Q: The target is a secretion system C-terminal sorting domain-containing protein from Ignavibacteriota.

Target sequence: MKFYLEQNYPNPFNPSTTIEYKIPDDSFVSLIVYDILGREVKTLVNQQQKPGSYKVLMDGGSLASGTYFYRINYGNKIISRKMLLIK

Starting antibody Fv, numbered sequentially along each chain: VH: EVQLVQSGAEVKKPGESLKISCKGSGYTSTFYNDGWVRQMPGKGLEWMGVIHLEFSASRYSPSFQGQVTISADKSISTAYLQWSSLKASDTAMYYCARQEFPDRPSPSYRVKDVWGKGTTVTVSS VL: QSVLTQPPSASGTPGQRVTISCSGSSSNIGANSVYWYQQLPGTAPKLFIYRGKPASSGVPDRFSGSKSGTSASLAISGLRSEDEADYYCAAVDDSIGIRVFGTGTKVTVL

Predicted structure:
């Protein structure tokens, strides 16, 4: 199993989307959503996790339409992807 | 250690095009945003827009939407500000500013906010 | 066009405490963290205060900020001649999705 972050689906989304990732070993994982200004708008994951595949719901109901980024940090490895909220 | 290097001063005539640059030095990441700020002579600071360098995703202040183009080349850590047709009222100092995203969530009051020295643009007939 | 309102000037003698107000709205200061920038003559702005505290180790502890409701304040204790500069507040404005600056305050040391 490889460390990997999927593109959210649906994308564009309204107001919810699913983010999937895979971690190959036991590690502390953070998954955070940012706006284009660098502001943290949601913390989706911030905990120790065992190896596996994970799906996380991103609820954008309280957010304005626009471009957002989600960024996963796993054992000092980082992957980021862009997502588009269209209400 | 980290710096933003802006392109040199420009003297232009109305109607000419111009593209100015802001290059990061000493950066190891592209996960940050670059903002462009205008300061007309003797006036205050105006936020023109921002671009996320990694994704080339931009957002403009309403006053500047359609007036300028903000773009980036992440392979050389560079953001650009561009006019298709300059006006005398574009005479100003233009700063770029860069903010890196933290690797982990933090309630810290410390934040990286790095500014270039500015590019003077003079537009006169 | 969201703009944060500041007094155009403030002054004091060395050693005095000077405060600078910054008035905004619920969509900017009321919802978001406040930045304060110092601009020395002929130089680029420098971030001095973020969320009420010095933003880097190079910023003297005599600078501090606060906010209440839709307004913010910068305080300079023990005013010094090197503090003579323009000061700008800033915050993200949620209605337009980018930062906005205050109108700026020139601080003069008498």
């Amino acid at each position: 199993m490889k460390f990997y972050l999927e593109q959210n689906y649906p994308n564009p989304f309204n107001p919810s989307t699913t983010i999937e990732y895979k971690i190959p070993d036991d590690s502390f994982v953070s998954l955070i959503v940012y706006d284009i200004l660098g502001r943290e708008v949601k913390t989706l994951v911030n905990q120790q996790q065992k190896p596996g595949s994970y799906k996380v719901l991103m609820d954008g109901g309280s957010l304005a339409s626009g471009t957002y980024f989600y960024r996963i940090n796993y054992g000092n490895k980082i992957i980021s992807r862009k997502m588009l909220l269209i209400k | 250690e980290v710096q933003l290097v802006q392109s040199g001063a420009e003297v232009k005539k109305p109607g000419e095009s111009l593209k100015i640059s802001c290059k990061g030095s000493g950066y190891t990441s592209t996960f940050y945003n670059d903002g462009w700020v205008r300061q007309m002579p003797g006036k205050g600071l105006e936020w023109m827009g921002v671009i996320h360098l990694e994704f080339s995703a931009s957002r403009y202040s309403p006053s500047f939407q359609g007036q300028v183009t903000i773009s980036a080349d992440k392979s050389i850590s560079t953001a650009y500000l561009q006019w298709s047709s300059l006006k005398a009222s574009d005479t100003a100092m233009y700063y770029c500013a860069r903010q890196e995203f933290p690797d982990r969530p933090s309630p810290s009051y410390r934040v990286k906010d790095v500014w270039g020295k500015g590019t003077t643009v003079t537009v006169s007939s | 066009q969201s703009v944060l309102t500041q007094p155009p000037s403030a002054s004091g003698t060395p050693g005095q405490r000077v405060t600078i107000s910054c008035s905004g709205s619920s969509s900017n200061i009321g919802a978001n963290s406040v930045y304060w920038y110092q601009q020395l003559p002929g130089t680029a702005p420098k971030l001095f205060i973020y969320r009420g505290k010095p933003a880097s180790s190079g910023v003297p502890d005599r600078f501090s900020g606060s906010k209440s409701g839709t307004s913010a304040s910068l305080a300079i204790s023990g005013l010094r001649s090197e503090d003579e500069a323009d000061y700008y507040c800033a915050a993200v404005d949620d209605s337009i999705g980018i930062r906005v600056f205050g109108t700026g305050t020139k601080v003069t040391v008498l």

A: Every structure and binding outcome here is a computed prediction, not a measurement.

Q: The first step edits heavy Phe101 to Ile and heavy Pro105 to Leu in CDR-H3. Phe101 rests against target Tyr34, Leu37 and Gly38, and Pro105 against target Ile32. How does the variant stack up against the starting design, our reference?

A: Behind it in predicted binding, with no reliable placement on the target. Either edit could be responsible, and neither is kept.

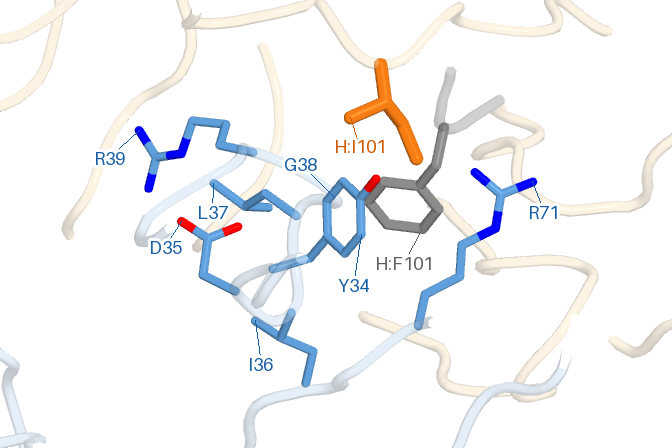
Heavy Phe101 to Ile near target Tyr34, Leu37 and Gly38, with the old side chain gray, the new one orange and the target blue. Only one of the repeated predictions is pictured each time, with dashes for its possible hydrogen bonds; the description keeps to bonds found in a majority of the models.

Q: Heavy Ala57, in CDR-H2, grazes target Ile36 and Phe69. Is binding preserved with Ala57 to Asp?

A: Preserved and improved, by prediction, so this becomes the reference. Asp57 lies against target Phe69 and forms a salt bridge with target Lys82, a charge pairing that probably explains the gain.

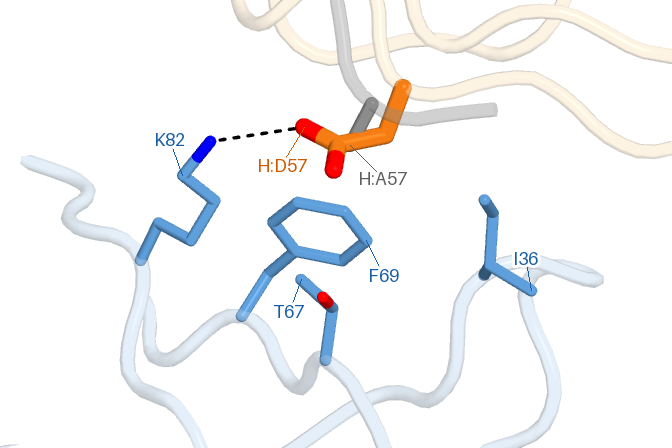
Heavy Ala57 to Asp, with target Ile36, Phe69 and Lys82.

Q: Heavy Phe55 sits against target Phe69, Ser80, Arg81 and Lys82. How would Phe55 to Gln change engagement?

A: It greatly weakens predicted engagement, leaving no dependable pose. A flexible polar amide is presumably a poor substitute for a flat ring on this strand surface.

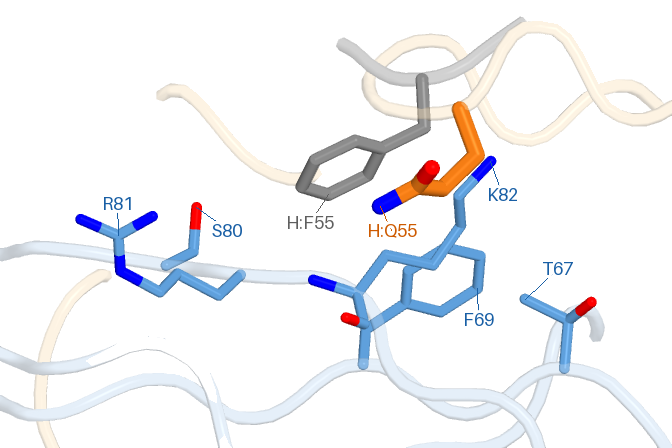
Heavy Phe55 to Gln, overlaid on the earlier pose, with target Phe69, Ser80, Arg81 and Lys82.

Q: Heavy Ser29, in CDR-H1, has no consistent target contact. What happens to binding with Ser29 to Asp?

A: It is predicted to go up, and the edit joins the reference. Asp29 forms a salt bridge with target Arg71, the likely source of the benefit. Heavy Ser106 also gains a hydrogen bond to target Glu40.

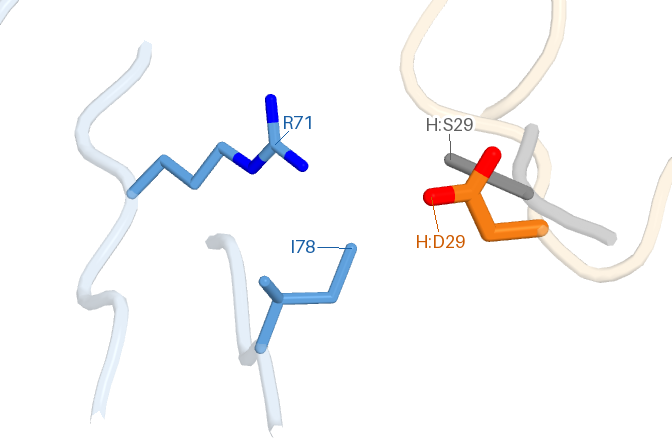
Heavy Ser29 to Asp, with target Arg71 and Ile78.

Q: Heavy Asn33 hydrogen-bonds to the backbone of target Ile36. How does Asn33 to Trp stack up against the reference?

A: Far behind in predicted binding. Trp33 reaches target Gly38 and Phe69, but the hydrogen bond disappears. Heavy Asp57 also loses target Phe69, and heavy Pro102 loses target Tyr34, suggesting that the bulky ring displaces its neighbours.

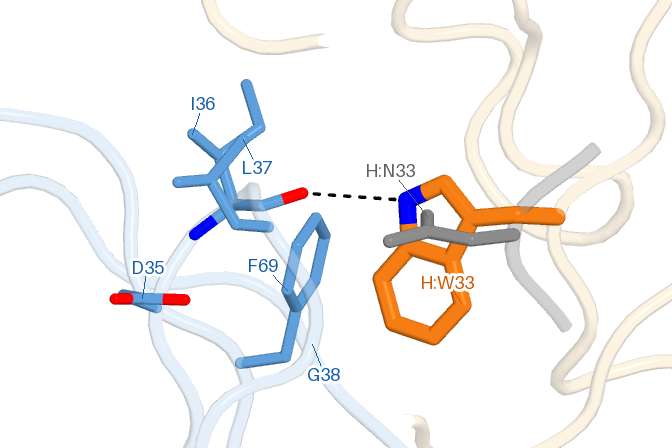
Heavy Asn33 to Trp, with target Ile36, Gly38 and Phe69.

Q: Heavy Val50 brushes target Ile36 and Leu37. Is binding preserved with Val50 to Tyr?

A: No, predicted binding is sharply reduced, and no convincing complex emerges. There is probably too little room for a ring beneath this hydrophobic target loop.

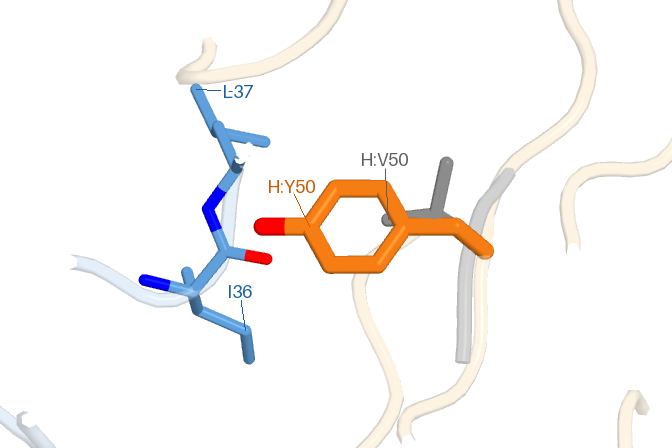
Heavy Val50 to Tyr, overlaid on the earlier pose, with target Ile36 and Leu37.

Q: Heavy Asp57 contacts target Ile36 and Phe69 and pairs with Lys82, while heavy Arg104 skims target Ile32 and Glu40. How would Asp57 to Tyr plus Arg104 to Asn change engagement?

A: They weaken predicted engagement severely, and the pose becomes uncertain. Tyrosine cannot keep the salt bridge, but this step cannot separate the two edits.

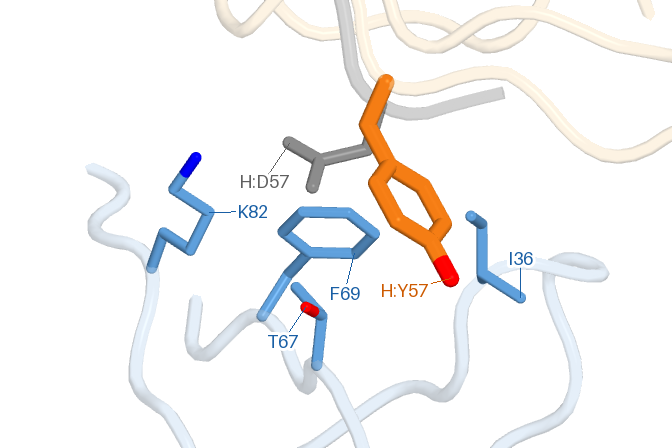
Heavy Asp57 to Tyr, overlaid on the earlier pose, with target Ile36, Phe69 and Lys82.

Q: Heavy Phe101 now touches target Tyr34 and Gly38. What happens with Phe101 to Leu?

A: Predicted binding goes down. Leu101 keeps both partners. Heavy Ser106 loses its bond to target Glu40, but heavy Asn33 gains one to target Leu37, and heavy Asp103 engages target Ser30 and Arg71. These contacts don't readily explain the decline.

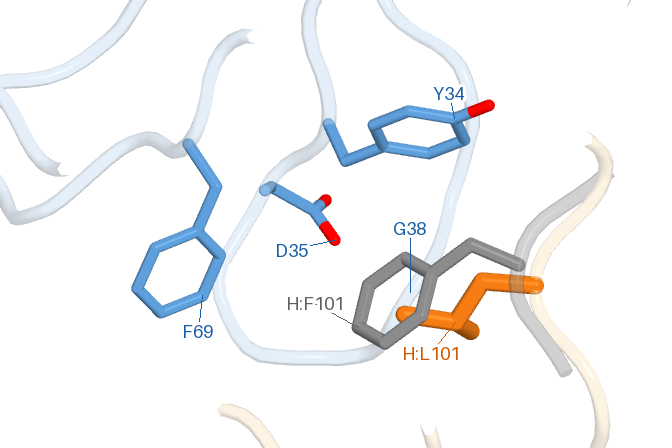
Heavy Phe101 to Leu, with target Tyr34 and Gly38.

Q: How does heavy Phe55 to Trp, at the position covering target Phe69 and Ser80 through Lys82, stack up?

A: Far behind the reference in predicted binding. Trp55 keeps all but target Ser80. Target Arg71 trades heavy Asp29 for heavy Asp103 and the backbone of heavy Phe101. The larger ring seems to shift the fit, so being aromatic is not enough.

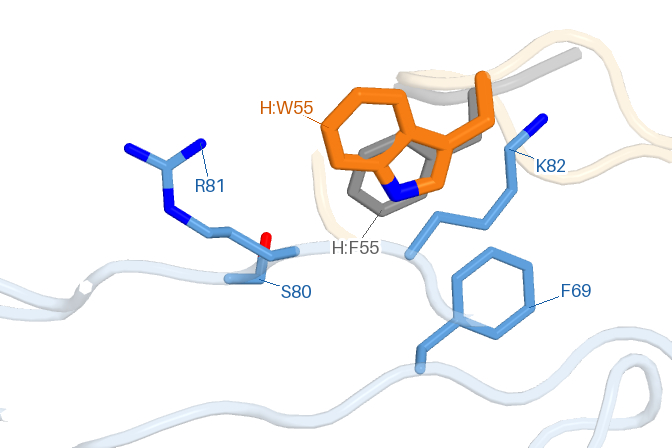
Heavy Phe55 to Trp, with target Phe69, Ser80, Arg81 and Lys82.

Q: Heavy Ser58 grazes target Ile36, and heavy Phe101 meets target Tyr34 and Gly38. Is binding preserved with Ser58 to Thr plus Phe101 to Pro?

A: Preserved and improved in the prediction, so both enter the reference. Thr58 still only grazes, and Pro101 has no consistent contact. Heavy Asn33 gains target Leu37, while heavy Pro102 loses target Tyr34 and heavy Ser106 loses target Glu40. Proline may favorably restrain the loop, but neither edit can claim the gain from this step.

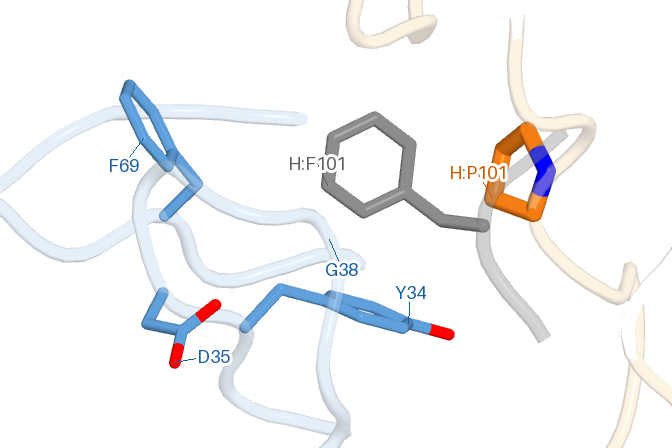
Heavy Phe101 to Pro, with target Tyr34 and Gly38.

Q: Light Val92, in CDR-L3, lies against target Leu37 and Arg39. How would Val92 to Ile change engagement?

A: It strengthens predicted engagement and is carried forward. Ile92 keeps both partners, and its extra carbon may seat the target loop more snugly. Target Leu37 loses contact with heavy Asn33 but gains heavy Trp47 and a backbone hydrogen bond from light Arg99. Light Asp94 pairs with target Arg39.

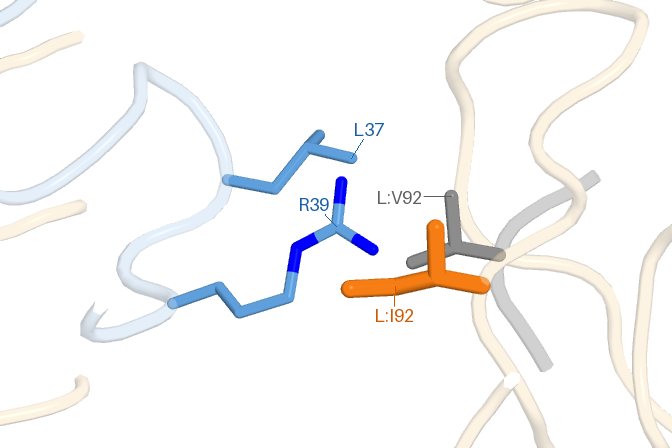
Light Val92 to Ile, with target Leu37 and Arg39.

Q: Heavy Asp34 makes no lasting target contact. What happens with Asp34 to Ile?

A: Predicted binding goes down steeply. Ile34 also stays off the target, so the effect looks indirect. Heavy Trp47 and light Arg99 lose target Leu37, and heavy Arg59 loses target Ile36, although heavy Asn33 and Asp57 pick up those respective residues.

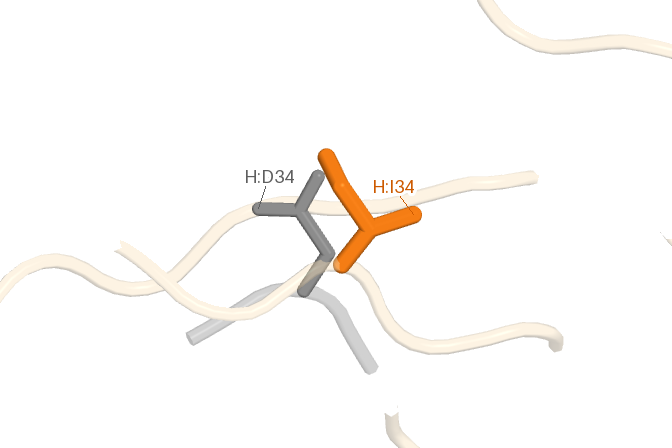
Heavy Asp34 to Ile, with no target residue close enough to draw.

Q: Heavy Asp57 touches target Phe69 and pairs with target Lys82. How does Asp57 to Trp stack up?

A: Far behind in predicted binding, without a trustworthy pose. Losing the charge and adding bulk probably both hurt.

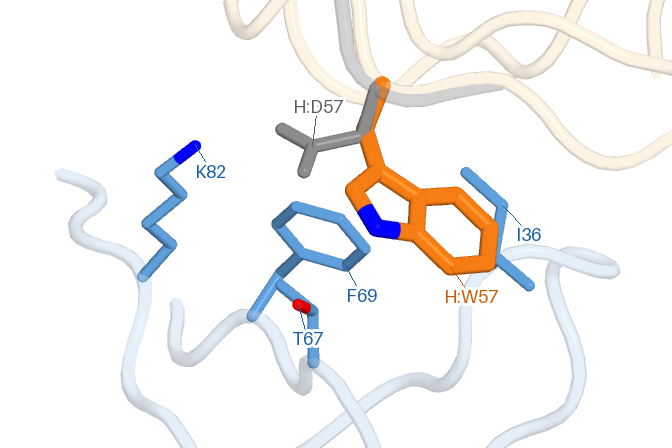
Heavy Asp57 to Trp, overlaid on the earlier pose, with target Phe69 and Lys82.

Q: Is binding preserved with heavy Phe55 to Gly, where the ring meets target Phe69 and Ser80 through Lys82?

A: No, predicted binding falls drastically, with no settled placement. Glycine leaves that surface uncovered. Together with Gln and Trp, this suggests a need for phenylalanine's particular size and shape.

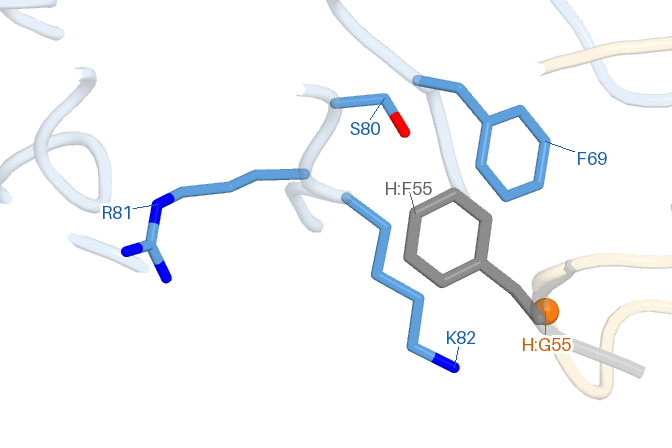
Heavy Phe55 to Gly, overlaid on the earlier pose, with target Phe69, Ser80, Arg81 and Lys82.

Q: Neither heavy Asp34 nor light Ile96 consistently touches the target. How would Asp34 to Ile plus Ile96 to Leu change engagement?

A: They leave predicted engagement about unchanged, and the reference stays. Neither new residue makes steady contact, and heavy Pro101 swaps target Tyr34 for Gly38. Leu96 appears to offset the cost of Ile34, though the contacts don't show how.

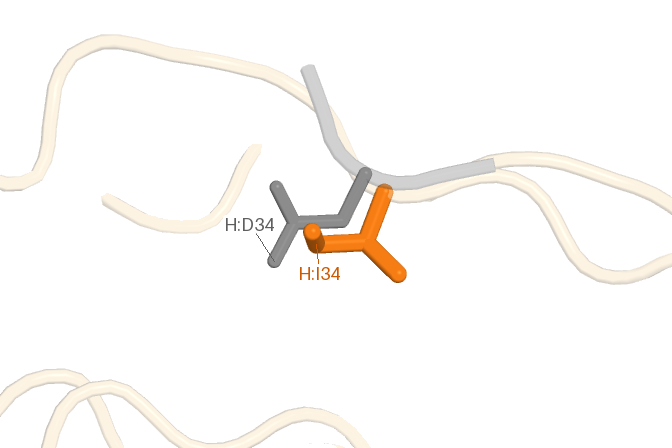
Heavy Asp34 to Ile, with no target residue within drawing range.

Q: In the reference, heavy Pro101 touches target Tyr34, and light Ile92 touches target Leu37 and Arg39. What happens with Pro101 to Glu plus Ile92 to Trp?

A: Predicted binding drops sharply, and the antibody docks differently. Glu101 skims target Tyr9 and Pro10, while Trp92 meets target Pro15 and Lys87. Either the added charge or the added bulk could disfavor the original site.

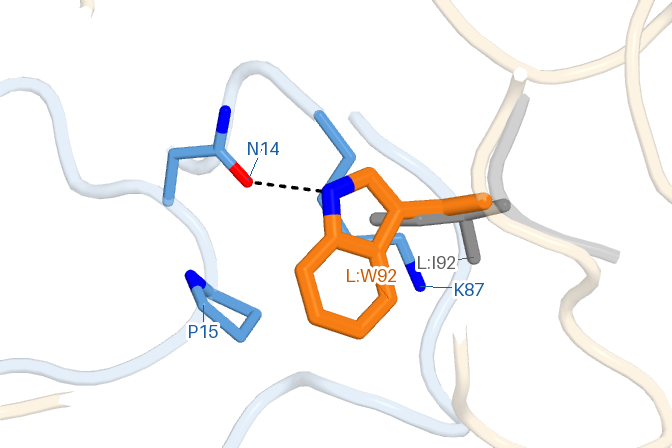
Light Ile92 to Trp near target Asn14, Pro15 and Lys87, with the old binder overlaid on the new pose.

Q: How does heavy Pro101 to Phe, beside target Tyr34, stack up on its own?

A: Behind the reference in predicted binding. Phe101 contacts target Tyr34 and Gly38, and its backbone bonds to target Arg71. However, heavy Asp29 loses its salt bridge, and heavy Trp47 and light Arg99 lose target Leu37. Proline itself therefore helps in this background, perhaps by shaping the loop so other contacts can form.

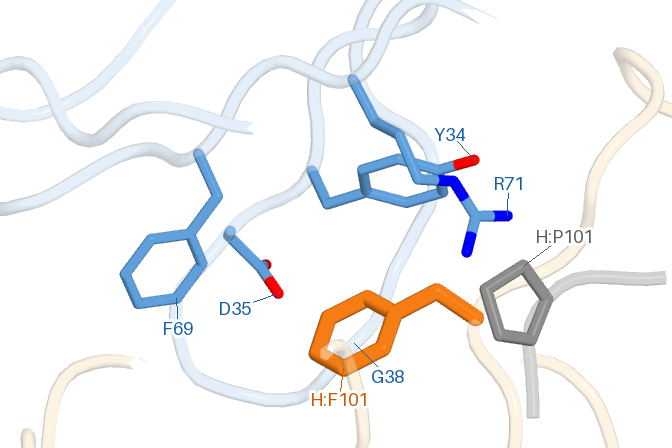
Heavy Pro101 to Phe, with target Tyr34, Gly38 and Arg71.

Q: Which design is best overall?

A: The one carrying heavy Asp29, Asp57, Thr58 and Pro101 with light Ile92. Its predicted binding is far better than the start's, with a confidently modelled interface.

Its sequence: VH: EVQLVQSGAEVKKPGESLKISCKGSGYTDTFYNDGWVRQMPGKGLEWMGVIHLEFSDTRYSPSFQGQVTISADKSISTAYLQWSSLKASDTAMYYCARQEPPDRPSPSYRVKDVWGKGTTVTVSS VL: QSVLTQPPSASGTPGQRVTISCSGSSSNIGANSVYWYQQLPGTAPKLFIYRGKPASSGVPDRFSGSKSGTSASLAISGLRSEDEADYYCAAIDDSIGIRVFGTGTKVTVL

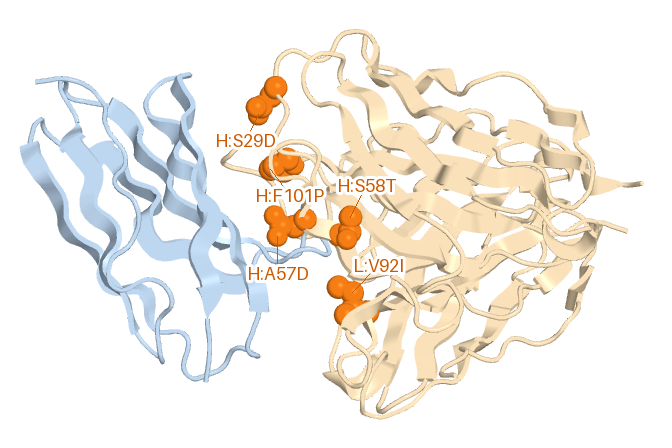
The final complex, with the target pale blue, the binder pale orange and side chains that differ from the start as orange spheres.

Q: What does this target want from a binder?

A: The predictions favor a close hydrophobic fit bordered by complementary charges. On the target's strands, heavy Phe55 covers Phe69 and Ser80 through Lys82, while heavy Phe31 meets Tyr34, Phe69, Arg71 and Ser80. Acidic side chains at heavy 29 and 57 pair with target Arg71 and Lys82, and proline suits heavy 101.

The target's Ile36 and Leu37 favor moderately sized aliphatic partners, heavy Val50 and light Ile92, supported by heavy Trp47, with backbone hydrogen bonds from heavy Asn33 and light Arg99. Light Asp94 and heavy Arg104 complement target Arg39 and Glu40.

The predictions argue against large rings at heavy 33, 50 and 57, against replacing heavy Phe55, and against assuming that a residue without target contact, such as heavy Asp34, is free to change.